The target is a predicted DNA-binding protein containing a ribbon-helix-helix (RHH) domain, from Gammaproteobacteria.

Target sequence: MCNIYVSTDPSLYECQTRSVRIQGVVTSVRLENEFWSILEEIAAGEGYGVPQFINQVYEEVILRRGEVNNLASLLRVICTVFLANGRESAAPAQLIALAPNRAVSGVRRSA

Starting nanobody, numbered sequentially along its chain: DVQLQASGGGSVQAGGSLRLSCVASQNVDDFEWVGWYRQVPGSQRERVALIVSDRTYYAGSVEGRFTISRDNAKNSIYLQMNNLKPEDSAVYYCRAFDGSSYWGQGTQVTVSS

All structures and effects on binding here are computed, and none has been measured.

## Positions 55 and 97

If you put tyrosine in place of the binder's Arg55 and isoleucine in place of Phe97, predicted binding drops sharply. Arg55, in CDR2, only grazes target Ser37, while Phe97, in CDR3, rests against target Tyr48 and Gly49. Branched isoleucine may imitate that flat ring poorly, but the mutant has no reliable pose to inspect.

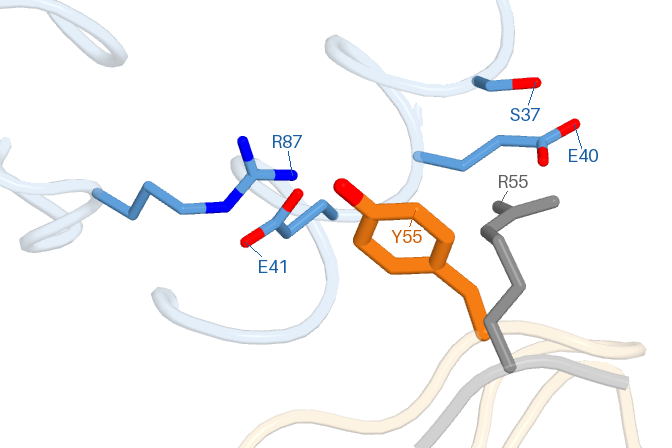
Tyrosine in place of Arg55, overlaid on the earlier pose near Ser37 and Glu41, with the old side chain gray, the new one orange and target residues blue. Each close-up shows one of several predicted models, with close polar atoms joined by dashes; some don't hold up in repeat predictions, and the text doesn't count them.

## Positions 50 and 97

With alanine in place of Leu50 and serine in place of Phe97, computed binding strength shrinks greatly. Leu50, in CDR2, covers target Ala44. Both replacements remove hydrophobic bulk, and either could be responsible.

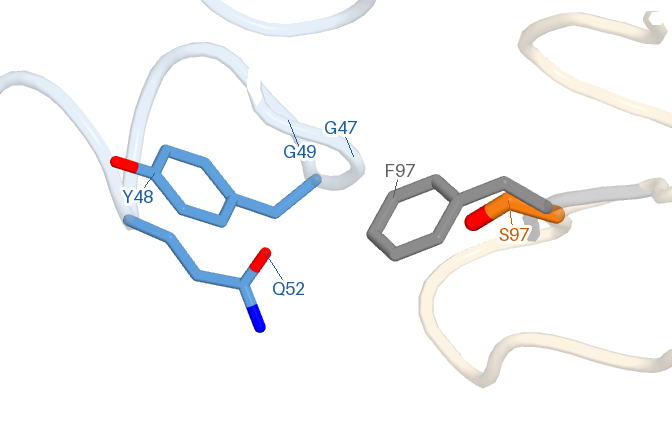
Serine in place of Phe97, overlaid near target Tyr48 and Gly49.

## Positions 97 and 99

Given aspartate in place of Phe97 and alanine in place of Gly99, the nanobody is predicted to bind far more loosely. Aspartate brings a charge to a packing site. Gly99 just brushes target Gln52, but its flexibility may matter to CDR3.

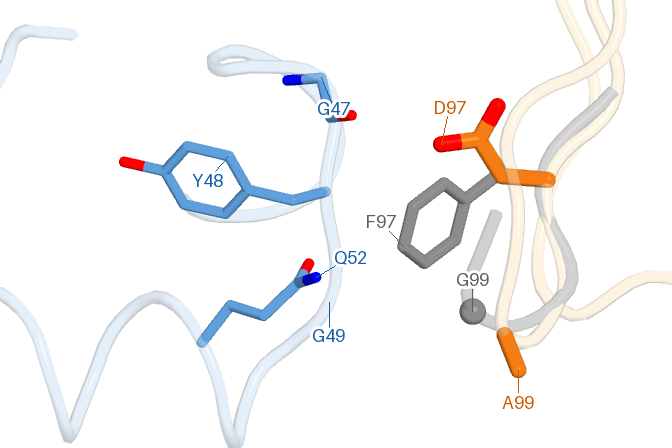
Aspartate in place of Phe97 and alanine in place of Gly99, overlaid near target Tyr48 and Gln52.

## Positions 33 and 55

The mutant with phenylalanine in place of Trp33 and lysine in place of Arg55 shows greatly reduced modeled binding. Trp33, in CDR1, lies against target Ala44 and Gly47 and hydrogen-bonds to the Tyr48 backbone. Phenylalanine is smaller and lacks the ring NH, plausibly a greater change than exchanging two positive residues.

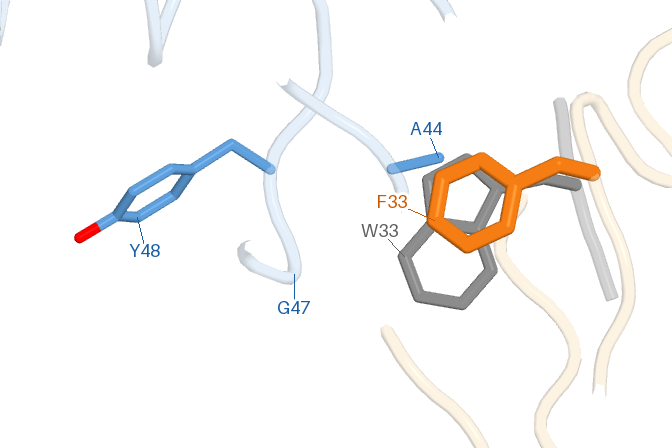
Phenylalanine in place of Trp33, beside target Ala44, Gly47 and Tyr48.

## Positions 97 and 100

Put glycine in place of Phe97 and lysine in place of Ser100, and expected binding falls steeply. Ser100 has no lasting target contact, so suspicion falls on losing the ring that covers target Tyr48 and Gly49.

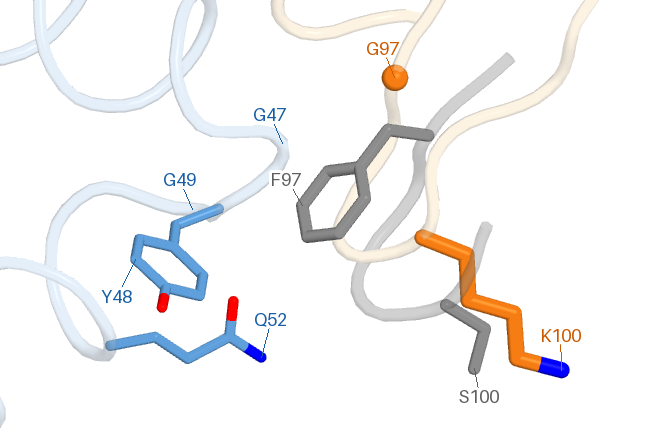
Glycine in place of Phe97 and lysine in place of Ser100, near target Tyr48 and Gly49.

## Positions 52 and 53

For proline in place of Val52 and threonine in place of Ser53, predicted strength declines heavily. Val52 nestles against Glu40 and Ala44 on a target helix, and Ser53 skims Glu40. Proline removes a backbone NH and could distort CDR2, though threonine's extra methyl might also interfere.

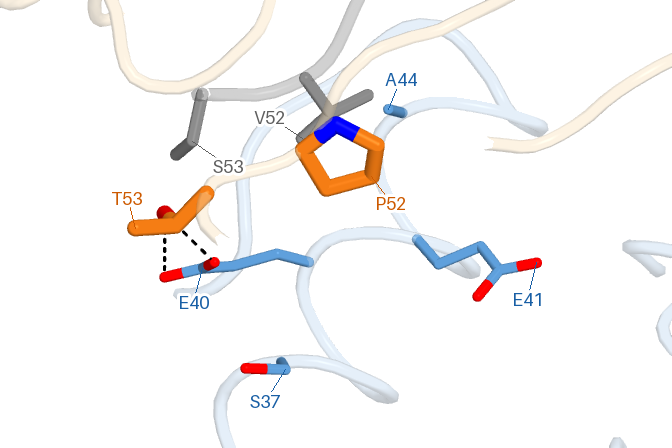
Proline in place of Val52 and threonine in place of Ser53, near target Glu40 and Ala44.

## Positions 52 and 55

With lysine in place of Val52 and glutamine in place of Arg55, the modeled nanobody holds on much more weakly. Lysine might seem a natural partner for target Glu40, but valine's compact fit against Ala44 may matter more. No dependable pose emerges to settle it.

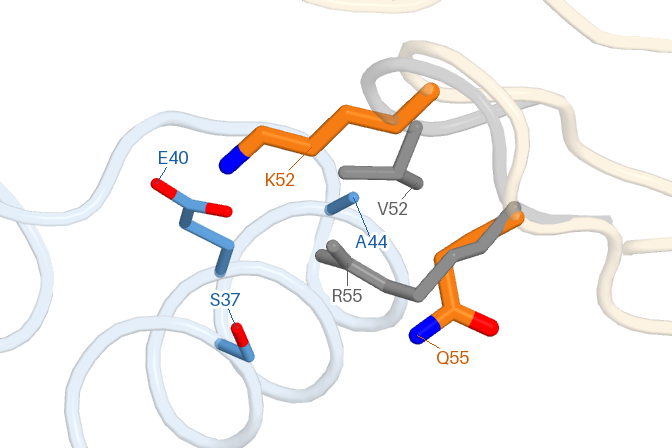
Lysine in place of Val52 and glutamine in place of Arg55, overlaid near target Ser37, Glu40 and Ala44.

## Positions 50 and 99

Isoleucine in place of Leu50, with methionine in place of Gly99, gives much poorer predicted binding. Isoleucine branches nearer the backbone and may meet target Ala44 differently, while methionine could crowd CDR3 near Gln52. The contacts cannot separate these explanations.

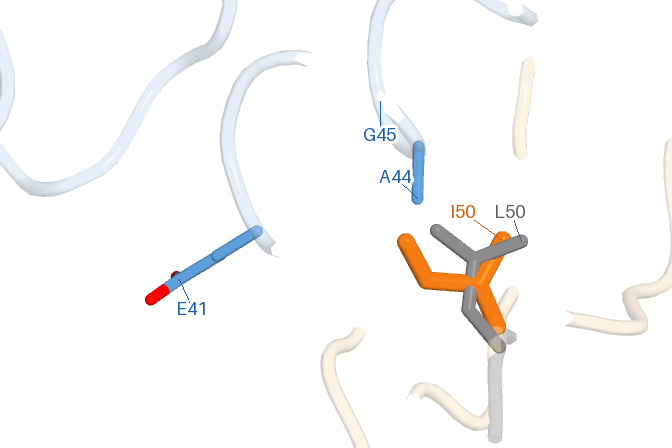
Isoleucine in place of Leu50, beside target Glu41, Ala44 and Gly45.

## Positions 33 and 95

If you put threonine in place of Trp33 and leucine in place of Arg95, computed binding goes far down. Arg95, in CDR3, leans on target Gly47 and hydrogen-bonds to its backbone. Leucine's side chain cannot donate that bond, and threonine probably cannot span tryptophan's neighboring patch.

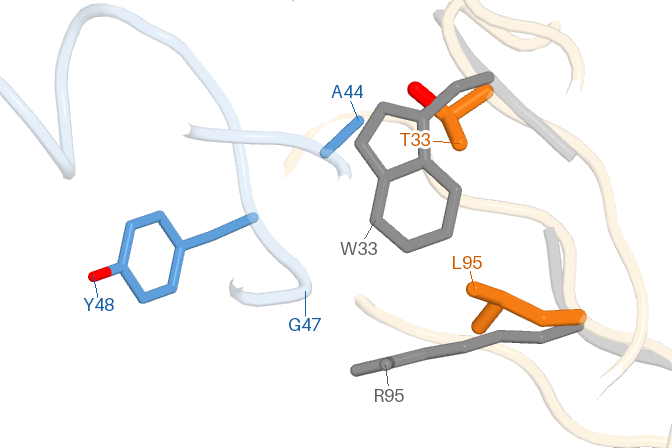
Threonine in place of Trp33 and leucine in place of Arg95, overlaid near target Gly47 and Tyr48.

## Positions 32 and 55

For asparagine in place of Glu32 and glutamine in place of Arg55, predicted strength shrinks drastically. Glu32, in CDR1, hardly reaches target Gly49, and Arg55 is similarly peripheral. Two charges disappear, but such light contacts don't explain the loss.

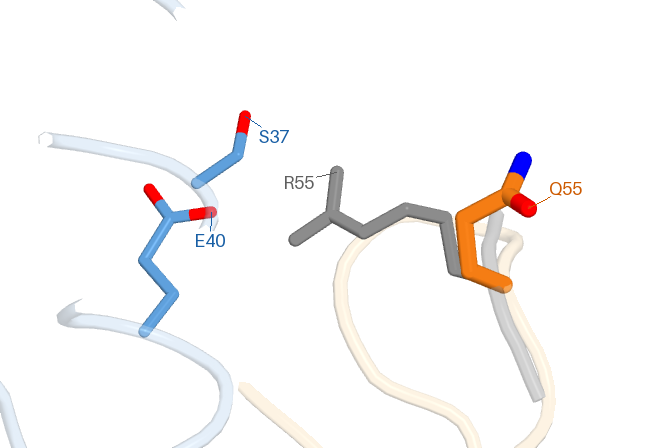
Glutamine in place of Arg55, overlaid near target Ser37 and Glu40.

## Positions 55 and 97 revisited

With lysine in place of Arg55 and tyrosine in place of Phe97, the nanobody is expected to bind about as before. Lys55 hydrogen-bonds to target Ser37. Tyr97 preserves the ring's contacts with Tyr48 and Gly49 and adds a hydrogen bond to the Gly49 backbone. Extra bonds evidently need not bring a gain, and the starting sequence remains the working design. Lysine's acceptance here also suggests that losing Trp33 drove the earlier decline with Lys55.

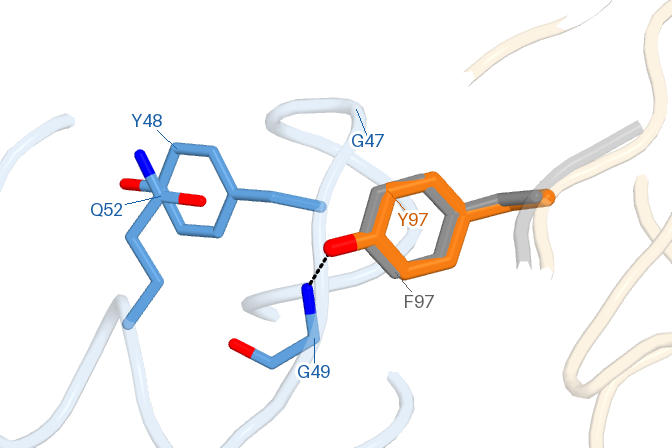
Tyrosine in place of Phe97, beside target Tyr48 and Gly49.

## Positions 52 and 95

The mutant with histidine in place of Val52 and leucine in place of Arg95 shows severely reduced predicted binding. Histidine may be too bulky against target Glu40 and Ala44, and leucine again forfeits arginine's bond to Gly47.

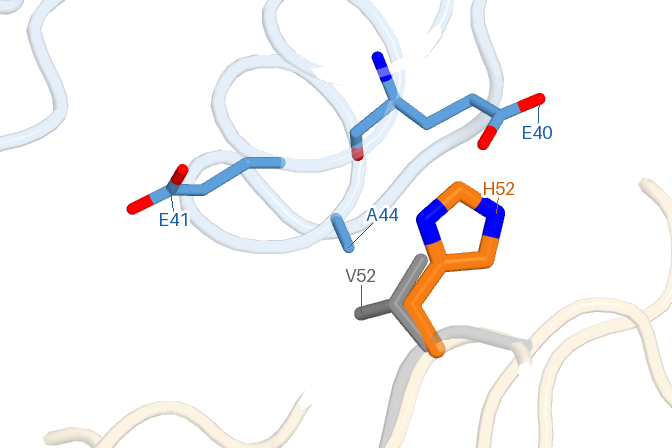
Histidine in place of Val52, overlaid near target Glu40 and Ala44.

## Positions 97 and 101

Put asparagine in place of Phe97 and alanine in place of Ser101, and modeled binding plunges. Ser101, in CDR3, scarcely meets target Gly47, so the missing aromatic ring is the likelier cause.

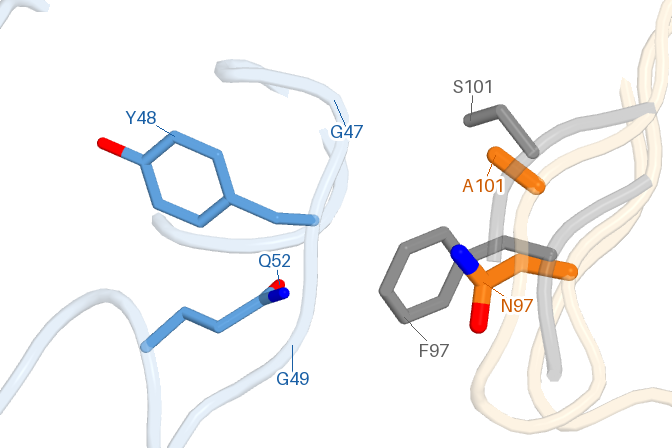
Asparagine in place of Phe97 and alanine in place of Ser101, overlaid near target Gly47 and Tyr48.

## Positions 97 and 101 revisited

For tyrosine in place of both Phe97 and Ser101, predicted binding strength grows. Tyr101 reaches much farther than serine, settling against target Tyr48 and hydrogen-bonding to the Gly49 backbone and Gln52. Tyr97 now rests only on Gly49. The new contacts suggest that Tyr101 contributes, although it is never tested alone.

The pose also shifts. Binder Val52 gains packing against target Glu41 while Tyr57 loses it, and Glu32 comes up against the similarly negative target Glu40. This mutant becomes the working design.

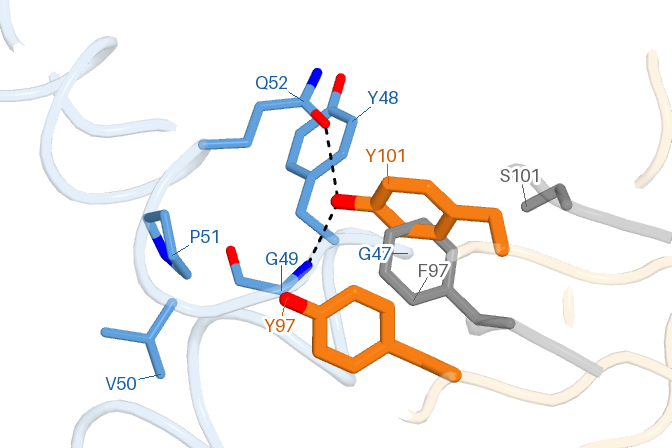
Tyrosines in place of Phe97 and Ser101, beside target Tyr48, Gly49 and Gln52.

## Positions 32 and 57

With phenylalanine in place of Glu32 and proline in place of Tyr57, the nanobody is predicted to bind more tightly. Phe32 keeps the packing on target Glu40 without the like charge, plausibly relieving repulsion. Pro57, in CDR2, gives up tyrosine's hydrogen bond to Glu41, while binder Ser53 gains one to the target's Ser37 backbone. We cannot divide the credit, and both replacements join the working design.

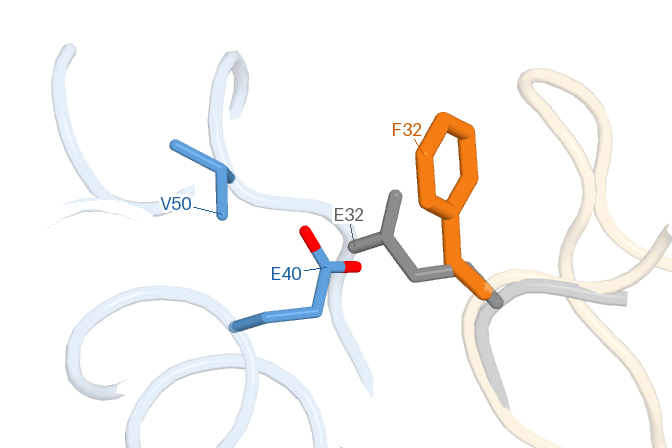
Phenylalanine in place of Glu32, near target Glu40 and Val50.

## Positions 53 and 97

Tyrosine in place of Ser53, with phenylalanine in place of Tyr97, leaves computed binding far below the working design's. Ser53 now sits snugly against target Ser37, hydrogen-bonding to its side chain and backbone, and a large ring may not fit. Phenylalanine served at 97 originally, though in a different pose.

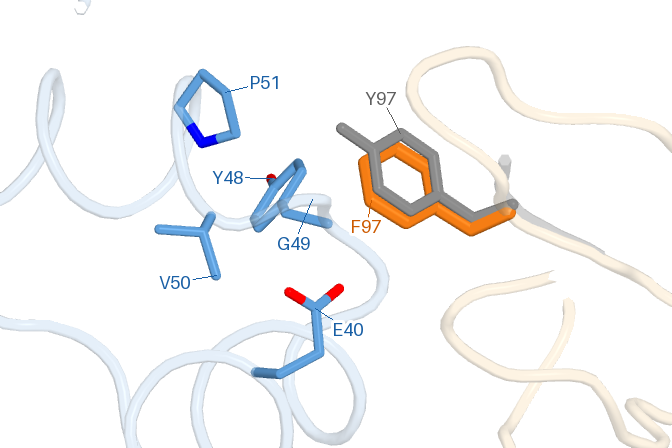
Phenylalanine in place of Tyr97, overlaid near target Tyr48 and Gly49.

## Positions 53 and 55

If you put leucine in place of Ser53 and methionine in place of Arg55, predicted binding falls dramatically. Arg55 now forms a salt bridge with target Glu41, while also touching the like-charged Arg87. Methionine would remove that repulsion but also the bridge, and leucine lacks serine's hydroxyl for Ser37.

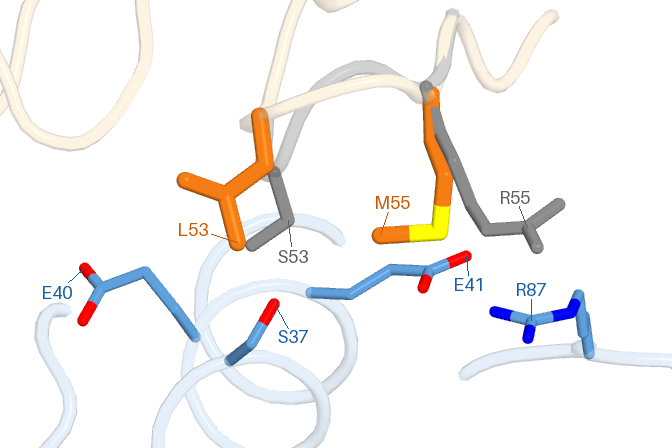
Leucine in place of Ser53 and methionine in place of Arg55, overlaid near target Ser37, Glu41 and Arg87.

## Positions 55 and 101

For tyrosine in place of Arg55 and histidine in place of Tyr101, expected strength shrinks sharply. Tyrosine cannot keep the salt bridge to target Glu41, and the shorter histidine may not reach Gly49 and Gln52. Either could account for the decline.

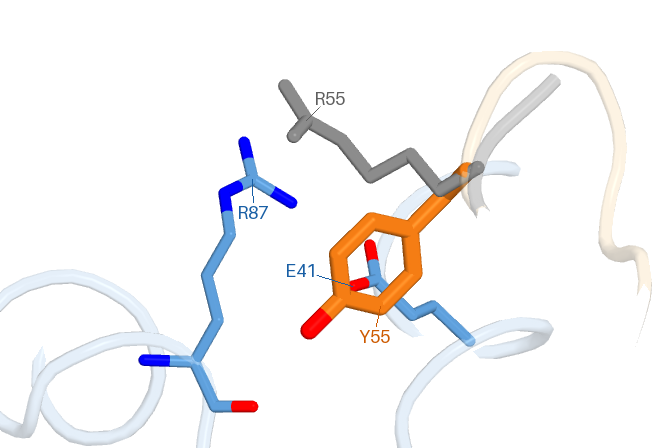
Tyrosine in place of Arg55, overlaid near target Glu41 and Arg87.

## What this target wants

The best design carries Phe32, Pro57, Tyr97 and Tyr101. It is predicted to bind far better than the start, with moderate confidence in its interface.

Final sequence: DVQLQASGGGSVQAGGSLRLSCVASQNVDDFFWVGWYRQVPGSQRERVALIVSDRTPYAGSVEGRFTISRDNAKNSIYLQMNNLKPEDSAVYYCRAYDGSYYWGQGTQVTVSS

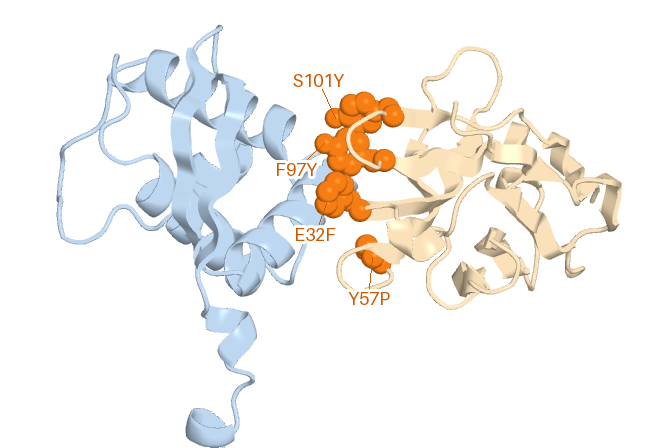
The final complex, with the target pale blue, the binder pale orange and changed side chains as orange spheres.

The predictions favor hydrogen-bond donors aimed at the target's backbone: Trp33 to Tyr48, Arg95 to Gly47, framework Arg47 to Gly45, and Tyr101 to Gly49, with a further bond to Gln52. Beside them, they favor an aromatic ring at 97.

Along the target helix, they favor hydrophobic Leu50 and Val52 over Ala44, neutral Phe32 against Glu40, small polar Ser53 at Ser37, and a positive residue at 55 near Glu41.

They argue against shrinking Trp33, losing the ring at 97, enlarging 52 or 53, and removing the charge at 55 or 95. Because every replacement came paired with another, each preference remains an inference.